Client: How can a binder satisfy a site where clustered arginines sit beside a nonpolar patch flanked by glutamates? My target is a bacterial Rrf2 family transcriptional regulator.

Target: MLRLSTKGQYGVRAMFELAKNYEKGPLTIKEIAERQDVSVAYLEQLLNRLRRSRLIKSRKGPGGGYIISGKPGEISIGMILNALEGPVTITQCLGPKAKGCTRVEGCVARLLWKSLGEKIEGFLGTISLNDLLKEEAKLLR

Starting nanobody: QLQLVESGGGLVQAGGSMRLSCAASRNVRLPQMGWHRQAPGKQRELVAKILGRVAGYADSVKGRFTISRDNTKNTVYLQMNSLKVEDTAVYYCAAGDADYEEDYWGQGTQVTVSS

Predicted starting complex, target first:
């Protein structure tokens, strides 16, 4: 079963809020936390990682906060998840029960899961924050 | 003081291929590297960028250009295939440092596609 971590989910949601506010200016961490119903402390960890990956910038002073680095169309979901989680990993091959299987079978199965992970990562790389903005606009009609 | 040095540009016939390279002058951690271009009379635009192994491309180059990087050398490459006259521009390497807010930019390399 594929499942995004809490970190990945909140990271994408935080970036989406910043993308929605892109032309209006920065959002404070308090504003993002309120919109996403998440603690400020947890969000601080996520935003720091996103900033260090150059996906967002911070702006100091009155009217400051966070903004995306570039246009919403230039930032993909795949980039956000890679910054927070690293490369997509489908499964960890565990146990000597590769069963009834030869070592050749074990190698083939591992290649399959690696290929699937790469395809998922590739797909997420084609989905931008701008694509999400367009989808939200459809839902609000 | 980090410098980005591009190489590989020049003149190429339409339909041809070219590979650009960009190396960082110091071995520092660069989470994101990429390529932008600026055609005469136009604003600089994103061509491709890479974060980890996740690549992103402008619509105008998807399927024709491929970005890759060698993380051990902080070097990024742009393989450009099926070149069109519209691809004629100065191509700039860009990179972001994890600990600085400022982006680093190369001097640019001219790519000219003749018909």
């Amino acid at each position: 079963m594929l499942r995004l971590s809490t970190k990945g989910q909140y990271g994408v949601r935080a970036m989406f809020e910043l993308a929605k506010n892109y032309e209006k200016g920065p959002l404070t961490i308090k504003e993002i936390a309120e919109r996403q119903d998440v603690s400020v402390a947890y969000l601080e960890q996520l935003l720091n990682r996103l900033r260090r990956s150059r996906l967002i910038k911070s702006r100091k002073g009155p009217g400051g906060g966070y903004i995306i680095s570039g246009k919403p169309g230039e930032i993909s979901i795949g980039m956000i998840l890679n910054a927070l989680e690293g490369p997509v990993t489908i499964t960890q091959c565990l146990g000597p029960k590769a069963k009834g299987c030869t070592r050749v079978e074990g190698c083939v199965a591992r290649l399959l899961w690696k290929s699937l992970g790469e395809k998922i990562e590739g797909f997420l790389g084609t989905i931008s924050l701008n694509d999400l903005l367009k989808e939200e606009a459809k839902l609000l009609r | 003081q980090l410098q980005l040095v591009e190489s590989g540009g020049g003149l190429v016939q339409a339909g041809g291929s070219m590979r650009l390279s960009c190396a960082a002058s110091r071995n520092v951690r660069l989470p994101q590297m990429g390529w932008h271009r600026q055609a005469p009379g136009k604003q600089r635009e994103l061509v491709a960028k890479i974060l980890g192994r996740v690549a992103g491309y402008a619509d105008s180059v998807k399927g024709r250009f491929t970005i890759s990087r060698d993380n051990t050398k902080n070097t990024v490459y742009l393989q450009m295939n099926s070149l069109k006259v519209e691809d004629t521009a100065v191509y700039y390497c860009a990179a972001g440092d994890a600990d600085y807010e400022e982006d680093y930019w190369g001097q640019g390399t001219q790519v000219t596609v003749s018909s």

Consultant: Initially, CDR3 acids face target Arg51, Arg52 and Arg54, while CDR2 covers the patch around target Met79. Numbering is sequential, without an antibody scheme. All structures and binding outcomes here are computed, not measured.

Client: How does tryptophan in place of Asp103 alter the binder's recognition of the target?

Consultant: Predicted recognition worsens. This CDR3 aspartate forms a salt bridge with target Arg54, which a neutral indole cannot reproduce, and no reliable pose emerges.

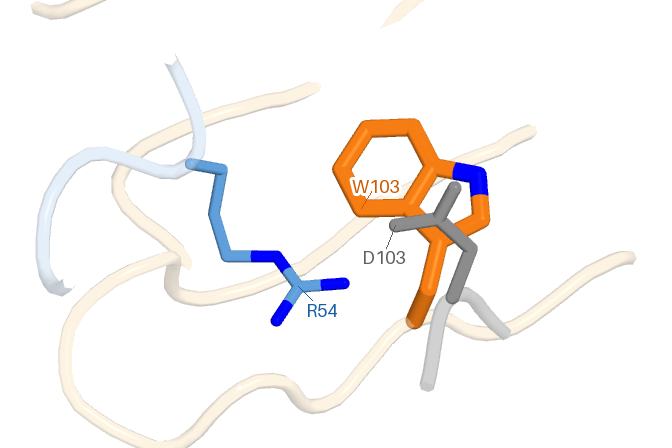
Tryptophan in place of Asp103, overlaid on the earlier pose near target Arg54, with the old side chain gray, the new orange and the target blue. Dashes in these pictures mark polar contacts in a single prediction; the text goes by what most predictions agree on, which may be fewer bonds.

Client: True or false: leucine in place of Gln32, with serine in place of Arg53, changes binding very little.

Consultant: False; modelled binding improves, making this the running best. CDR1's Leu32 still rests against target Arg54, while CDR2's Ser53 trades a salt bridge with target Glu121 for a hydrogen bond. Either replacement could be responsible.

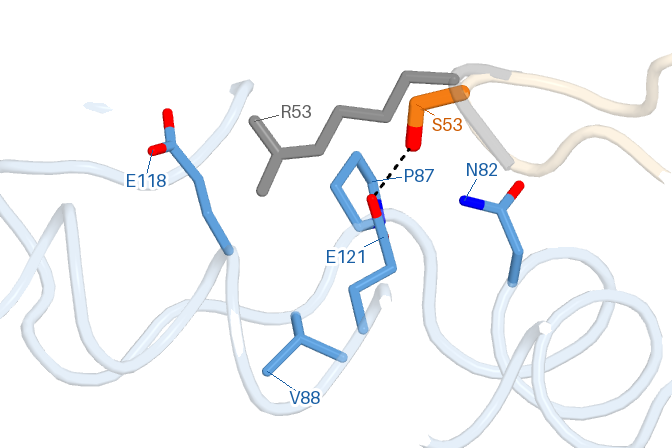
Serine in place of Arg53, near target Asn82 and Glu121.

Client: With phenylalanine in place of Leu32, proline in place of Lys49 and glutamate in place of Ser53, is less affinity retained?

Consultant: Yes, far less is predicted, with no dependable pose. Proline cannot supply Lys49's hydrogen bond from CDR2 to the target Glu74 backbone, and glutamate may repel target Glu121.

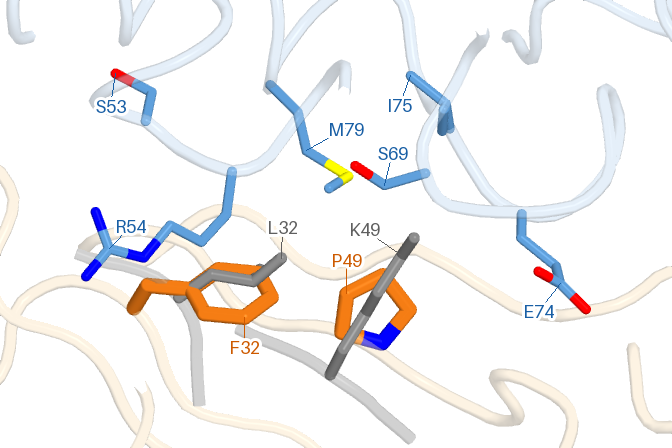
Binder replacements Pro49 and Phe32, near target Glu74 and Arg54.

Client: Does glutamine in place of Pro31 make the binder weaker?

Consultant: Yes, much weaker in the prediction, and its placement becomes uncertain. Pro31 lies against target Ser53, and its rigid ring may hold CDR1 in shape.

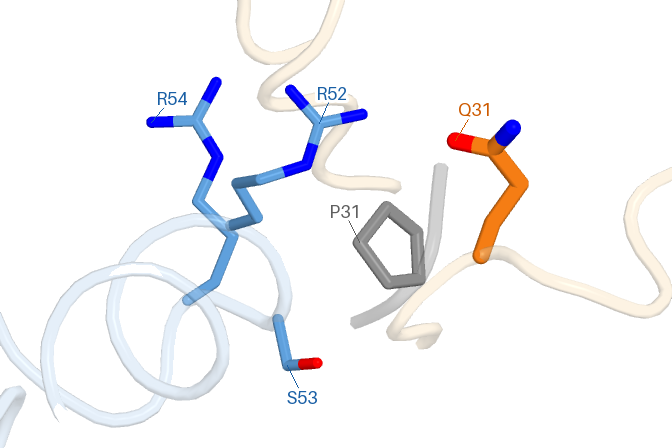
Glutamine in place of Pro31, near target Ser53.

Client: How do serines in place of Ala55 and Ala98, with aspartate in place of Glu101, alter recognition?

Consultant: Computed recognition worsens. The shorter acid pairs with target Arg54 instead of Arg51, perhaps lacking reach. Binder residue 98 loses its backbone hydrogen bond to target Arg52, while residue 55 stays peripheral.

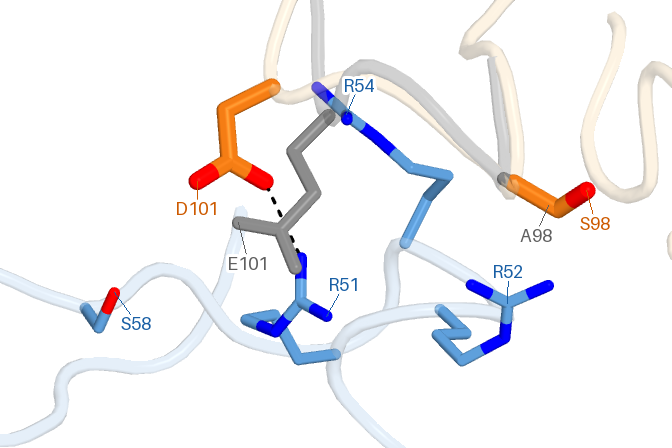
Binder replacements Asp101 and Ser98, near target Arg51, Arg52 and Arg54.

Client: True or false: leucine in place of Gly56, isoleucine in place of Ala98 and glutamate in place of Tyr100 change little.

Consultant: False; predicted binding improves, and all three carry forward. Where glycine only grazes target Met79, CDR2's Leu56 nestles against target Glu74, Ile75 and Met79, plausibly burying more surface. Glu100 adds a backbone hydrogen bond to target Arg54, and Ile98 exchanges one with target Arg52 for packing. This step isolates none of them.

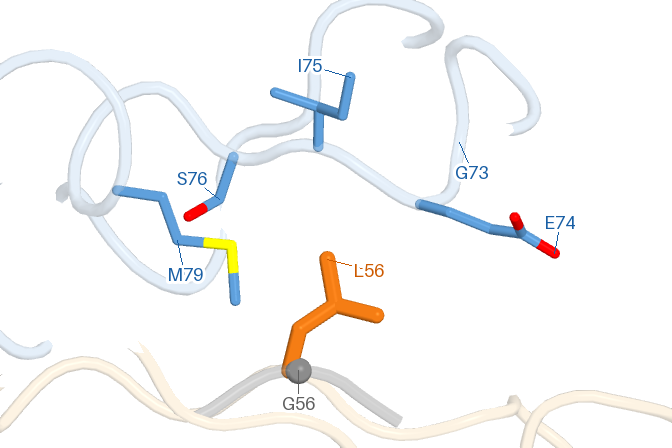
Leucine in place of Gly56, near target Glu74, Ile75 and Met79.

Client: Does the variant with alanine in place of Ile98 retain less affinity?

Consultant: No, it is predicted to hold more and becomes the running best. Both side chains touch target Arg52, and binder Arg29 now sits near that like charge, so the contacts don't explain the gain.

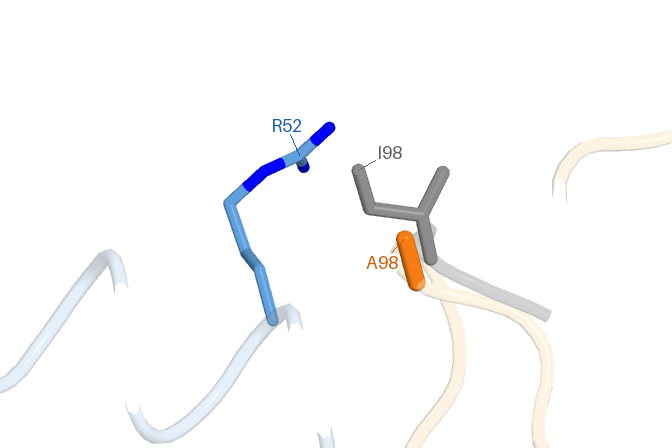
Alanine in place of Ile98, near target Arg52.

Client: Do arginine in place of Leu32, proline in place of Gly52 and isoleucine in place of Asp103 weaken binding?

Consultant: Yes, severely in the model, leaving no trustworthy pose. Target Arg54 loses an acidic partner and would face another positive charge, while proline may distort CDR2.

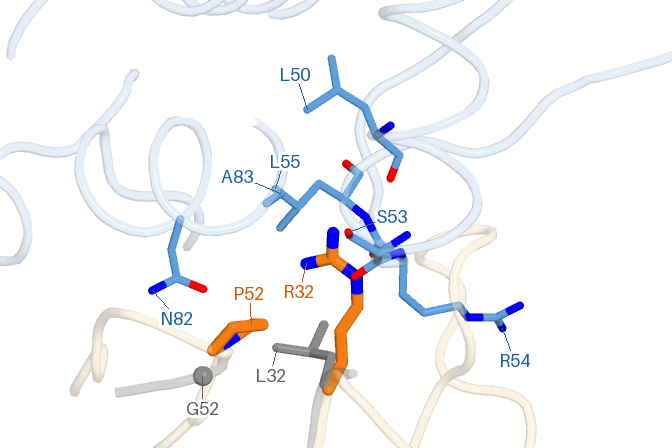
Binder replacements Arg32 and Pro52, overlaid on the earlier pose near target Arg54 and Asn82.

Client: How do histidine in place of Ser53, tryptophan in place of Asp99 and arginine in place of Glu100 alter recognition?

Consultant: Predicted recognition worsens sharply, without a settled pose. Asp99's salt bridge to target Arg52 is forfeited, and reversing a neighbouring charge probably suits the arginine cluster poorly. Histidine may also disturb the hydrogen bond to target Glu121.

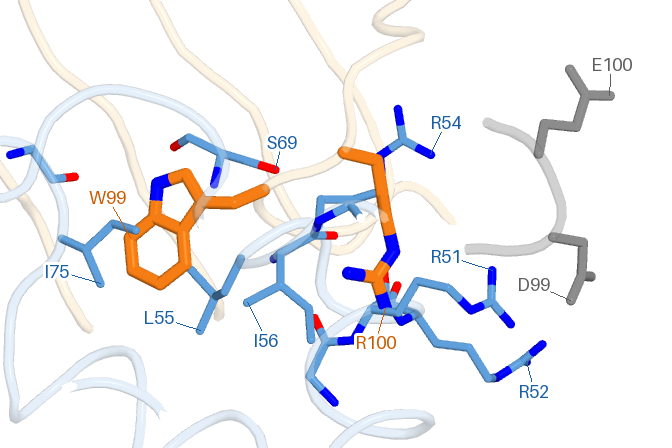
Binder replacements Arg100 and Trp99, overlaid on the earlier pose near target Arg52 and Arg54.

Client: True or false: phenylalanine in place of Leu32, alone, changes binding very little.

Consultant: False; computed binding deteriorates. The ring still meets target Arg54, but binder Glu101 loses its salt bridge to target Arg51, and binder Glu102 its backbone hydrogen bond to target Arg54. The extra bulk may displace CDR3.

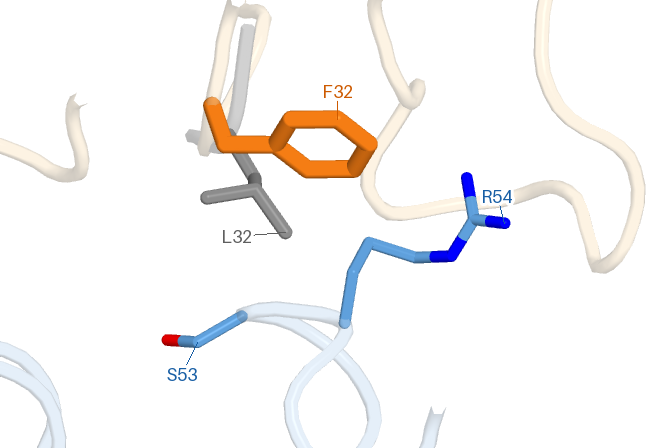
Phenylalanine in place of Leu32, near target Ser53 and Arg54.

Client: With tyrosines in place of Asp99 and Glu100, is less affinity retained?

Consultant: Yes, much less is expected, and no convincing pose appears. These acids engage target Arg52 and Arg54, and neutral rings apparently cannot substitute for their charge.

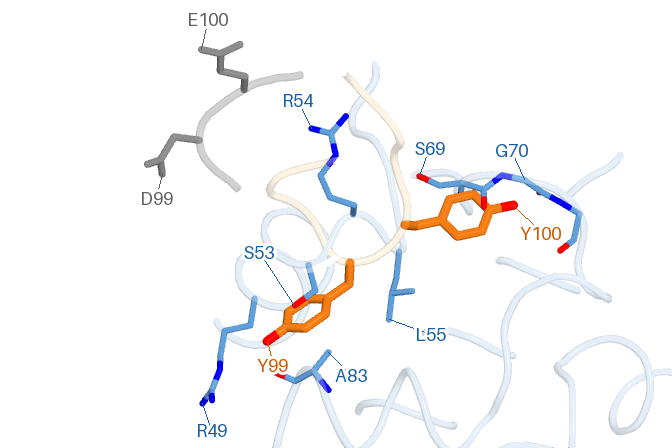
Binder replacements Tyr99 and Tyr100, overlaid on the earlier pose near target Arg54.

Client: Do tryptophan in place of Val54 and tyrosine in place of Gly96 make a weaker binder?

Consultant: Yes, far weaker by prediction, with its position unresolved. CDR2's Val54 fits against target Gly78, Met79, Asn82 and Glu121, where tryptophan may be too large. CDR3's Gly96 only skims target Arg54, but this step cannot separate the replacements.

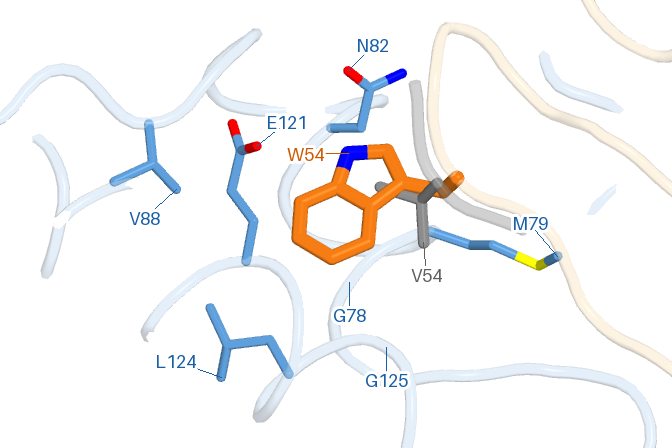
Tryptophan in place of Val54, near target Gly78, Met79 and Asn82.

Client: How do aspartate in place of Gly52, tyrosine in place of Val54 and valine in place of Leu56 alter recognition?

Consultant: Modelled recognition worsens greatly, although Asp52 gains a hydrogen bond to target Asn82. The shorter Val56 misses target Ile75 and Ser76, and binder Leu51 leaves target Asn82 and Ala83, suggesting that CDR2 sits less snugly.

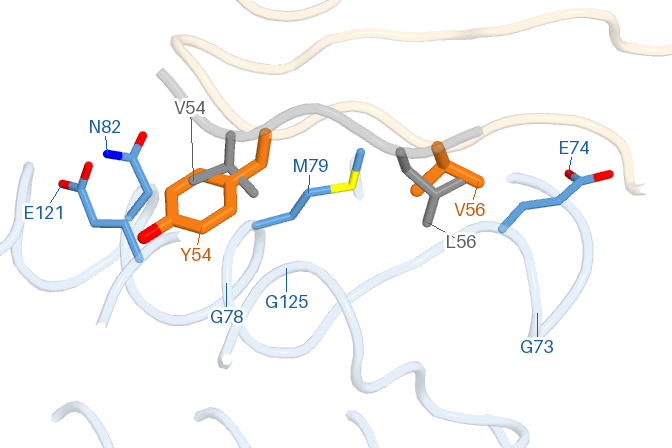
Binder replacements Tyr54 and Val56, near target Glu74, Met79 and Asn82.

Client: True or false: lysine in place of Ala55 changes binding very little.

Consultant: True, as predicted. Either CDR2 residue merely brushes target Met79 and Gly125, so the charge probably has little to act on. Alanine stays.

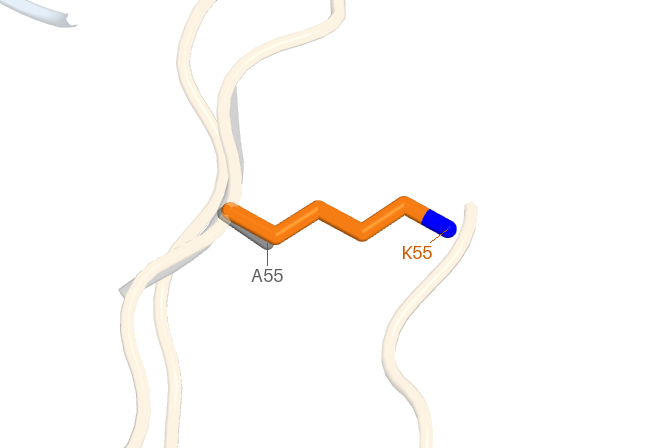
Lysine in place of Ala55, with no target residue close enough to draw.

Client: With tyrosine in place of Gly96 and proline in place of Ala98, is less affinity retained?

Consultant: No, computed affinity is about the same, and neither is kept. Tyr96 leans on target Arg52 and Arg54, and Pro98 preserves alanine's contact. However, binder Asp97 loses its backbone hydrogen bond to target Arg54, possibly offsetting the added packing.

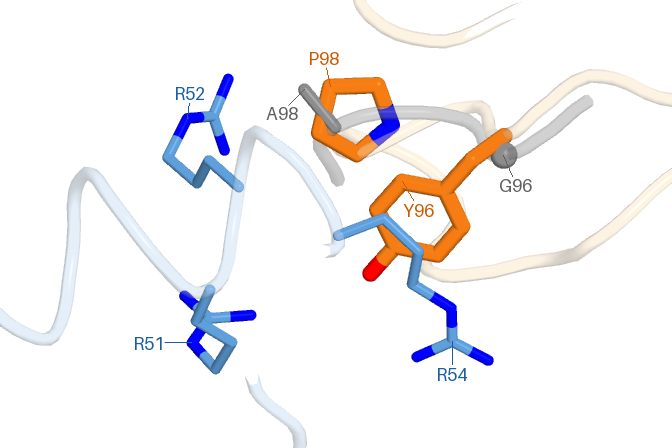
Binder replacements Tyr96 and Pro98, near target Arg52 and Arg54.

Client: Does phenylalanine in place of Gly96 weaken the binder?

Consultant: No, predicted binding is essentially unchanged, so glycine stays. Phenylalanine makes the same trade as tyrosine. Tolerance of both rings points to tryptophan as the likelier problem in the earlier Trp54 and Tyr96 pairing.

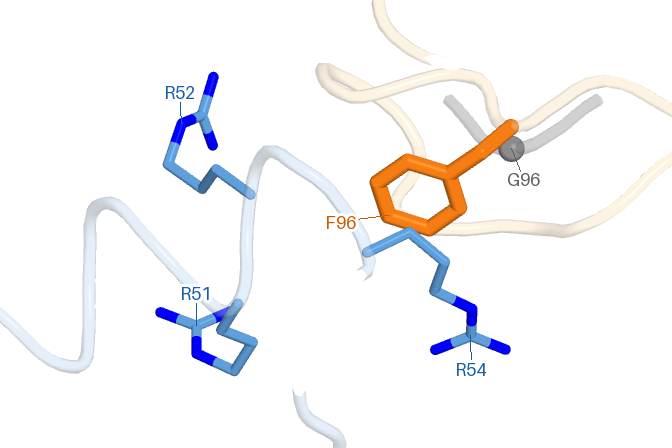
Phenylalanine in place of Gly96, near target Arg52 and Arg54.

Client: How do glutamine in place of Leu32, alanine in place of Leu51 and serine in place of Ala98 alter recognition?

Consultant: Predicted recognition falls steeply, with no credible pose. CDR2's Leu51 spans target Leu55, Asn82 and Ala83, which alanine is probably too short to cover. The two polar replacements may contribute too.

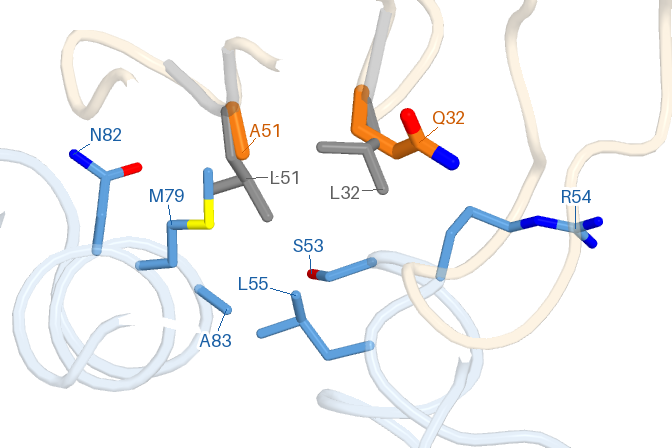
Binder replacements Ala51 and Gln32, overlaid on the earlier pose near target Arg54, Leu55 and Ala83.

Client: True or false: tyrosine in place of Val54, alone, changes binding very little.

Consultant: False; modelled binding deteriorates. The ring additionally reaches target Leu124 and Gly125, but binder Leu51 loses target Ala83. Compact valine seems to fit these helices better.

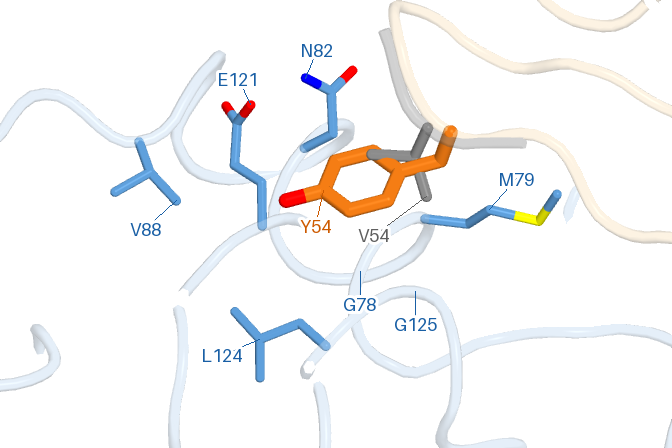
Tyrosine in place of Val54, near target Met79, Leu124 and Gly125.

Client: Which design is best overall?

Consultant: The one carrying Leu32, Ser53, Leu56 and Glu100, with Ala98 restored. Its predicted binding is far better than the starting design's, and its interface is confidently modelled.

Final sequence: QLQLVESGGGLVQAGGSMRLSCAASRNVRLPLMGWHRQAPGKQRELVAKILGSVALYADSVKGRFTISRDNTKNTVYLQMNSLKVEDTAVYYCAAGDADEEEDYWGQGTQVTVSS

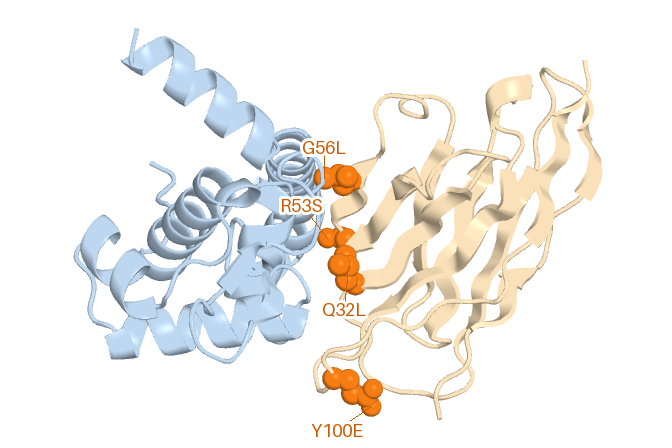
The final complex, with the target pale blue, the binder pale orange and side chains differing from the start as orange spheres.

Client: What does this target want from a binder?

Consultant: The predictions favor an acidic CDR3, with Asp99, Glu101 and Asp103 pairing with target Arg52, Arg51 and Arg54 respectively, and backbone hydrogen bonds further securing that last arginine. In CDR2, they favor aliphatic Leu51, Val54 and Leu56 over the patch around target Met79, with Lys49 and Ser53 hydrogen bonding at its edges. In CDR1, they favor rigid Pro31 and moderately sized Leu32. Several of these preferences rest on combined replacements.

Binder positions 55 and 96 accept larger side chains without predicted gain, while 98 prefers alanine to isoleucine. Avoid removing CDR3 acids, putting aromatic rings at binder positions 32 or 54 and, more tentatively, introducing proline into CDR2.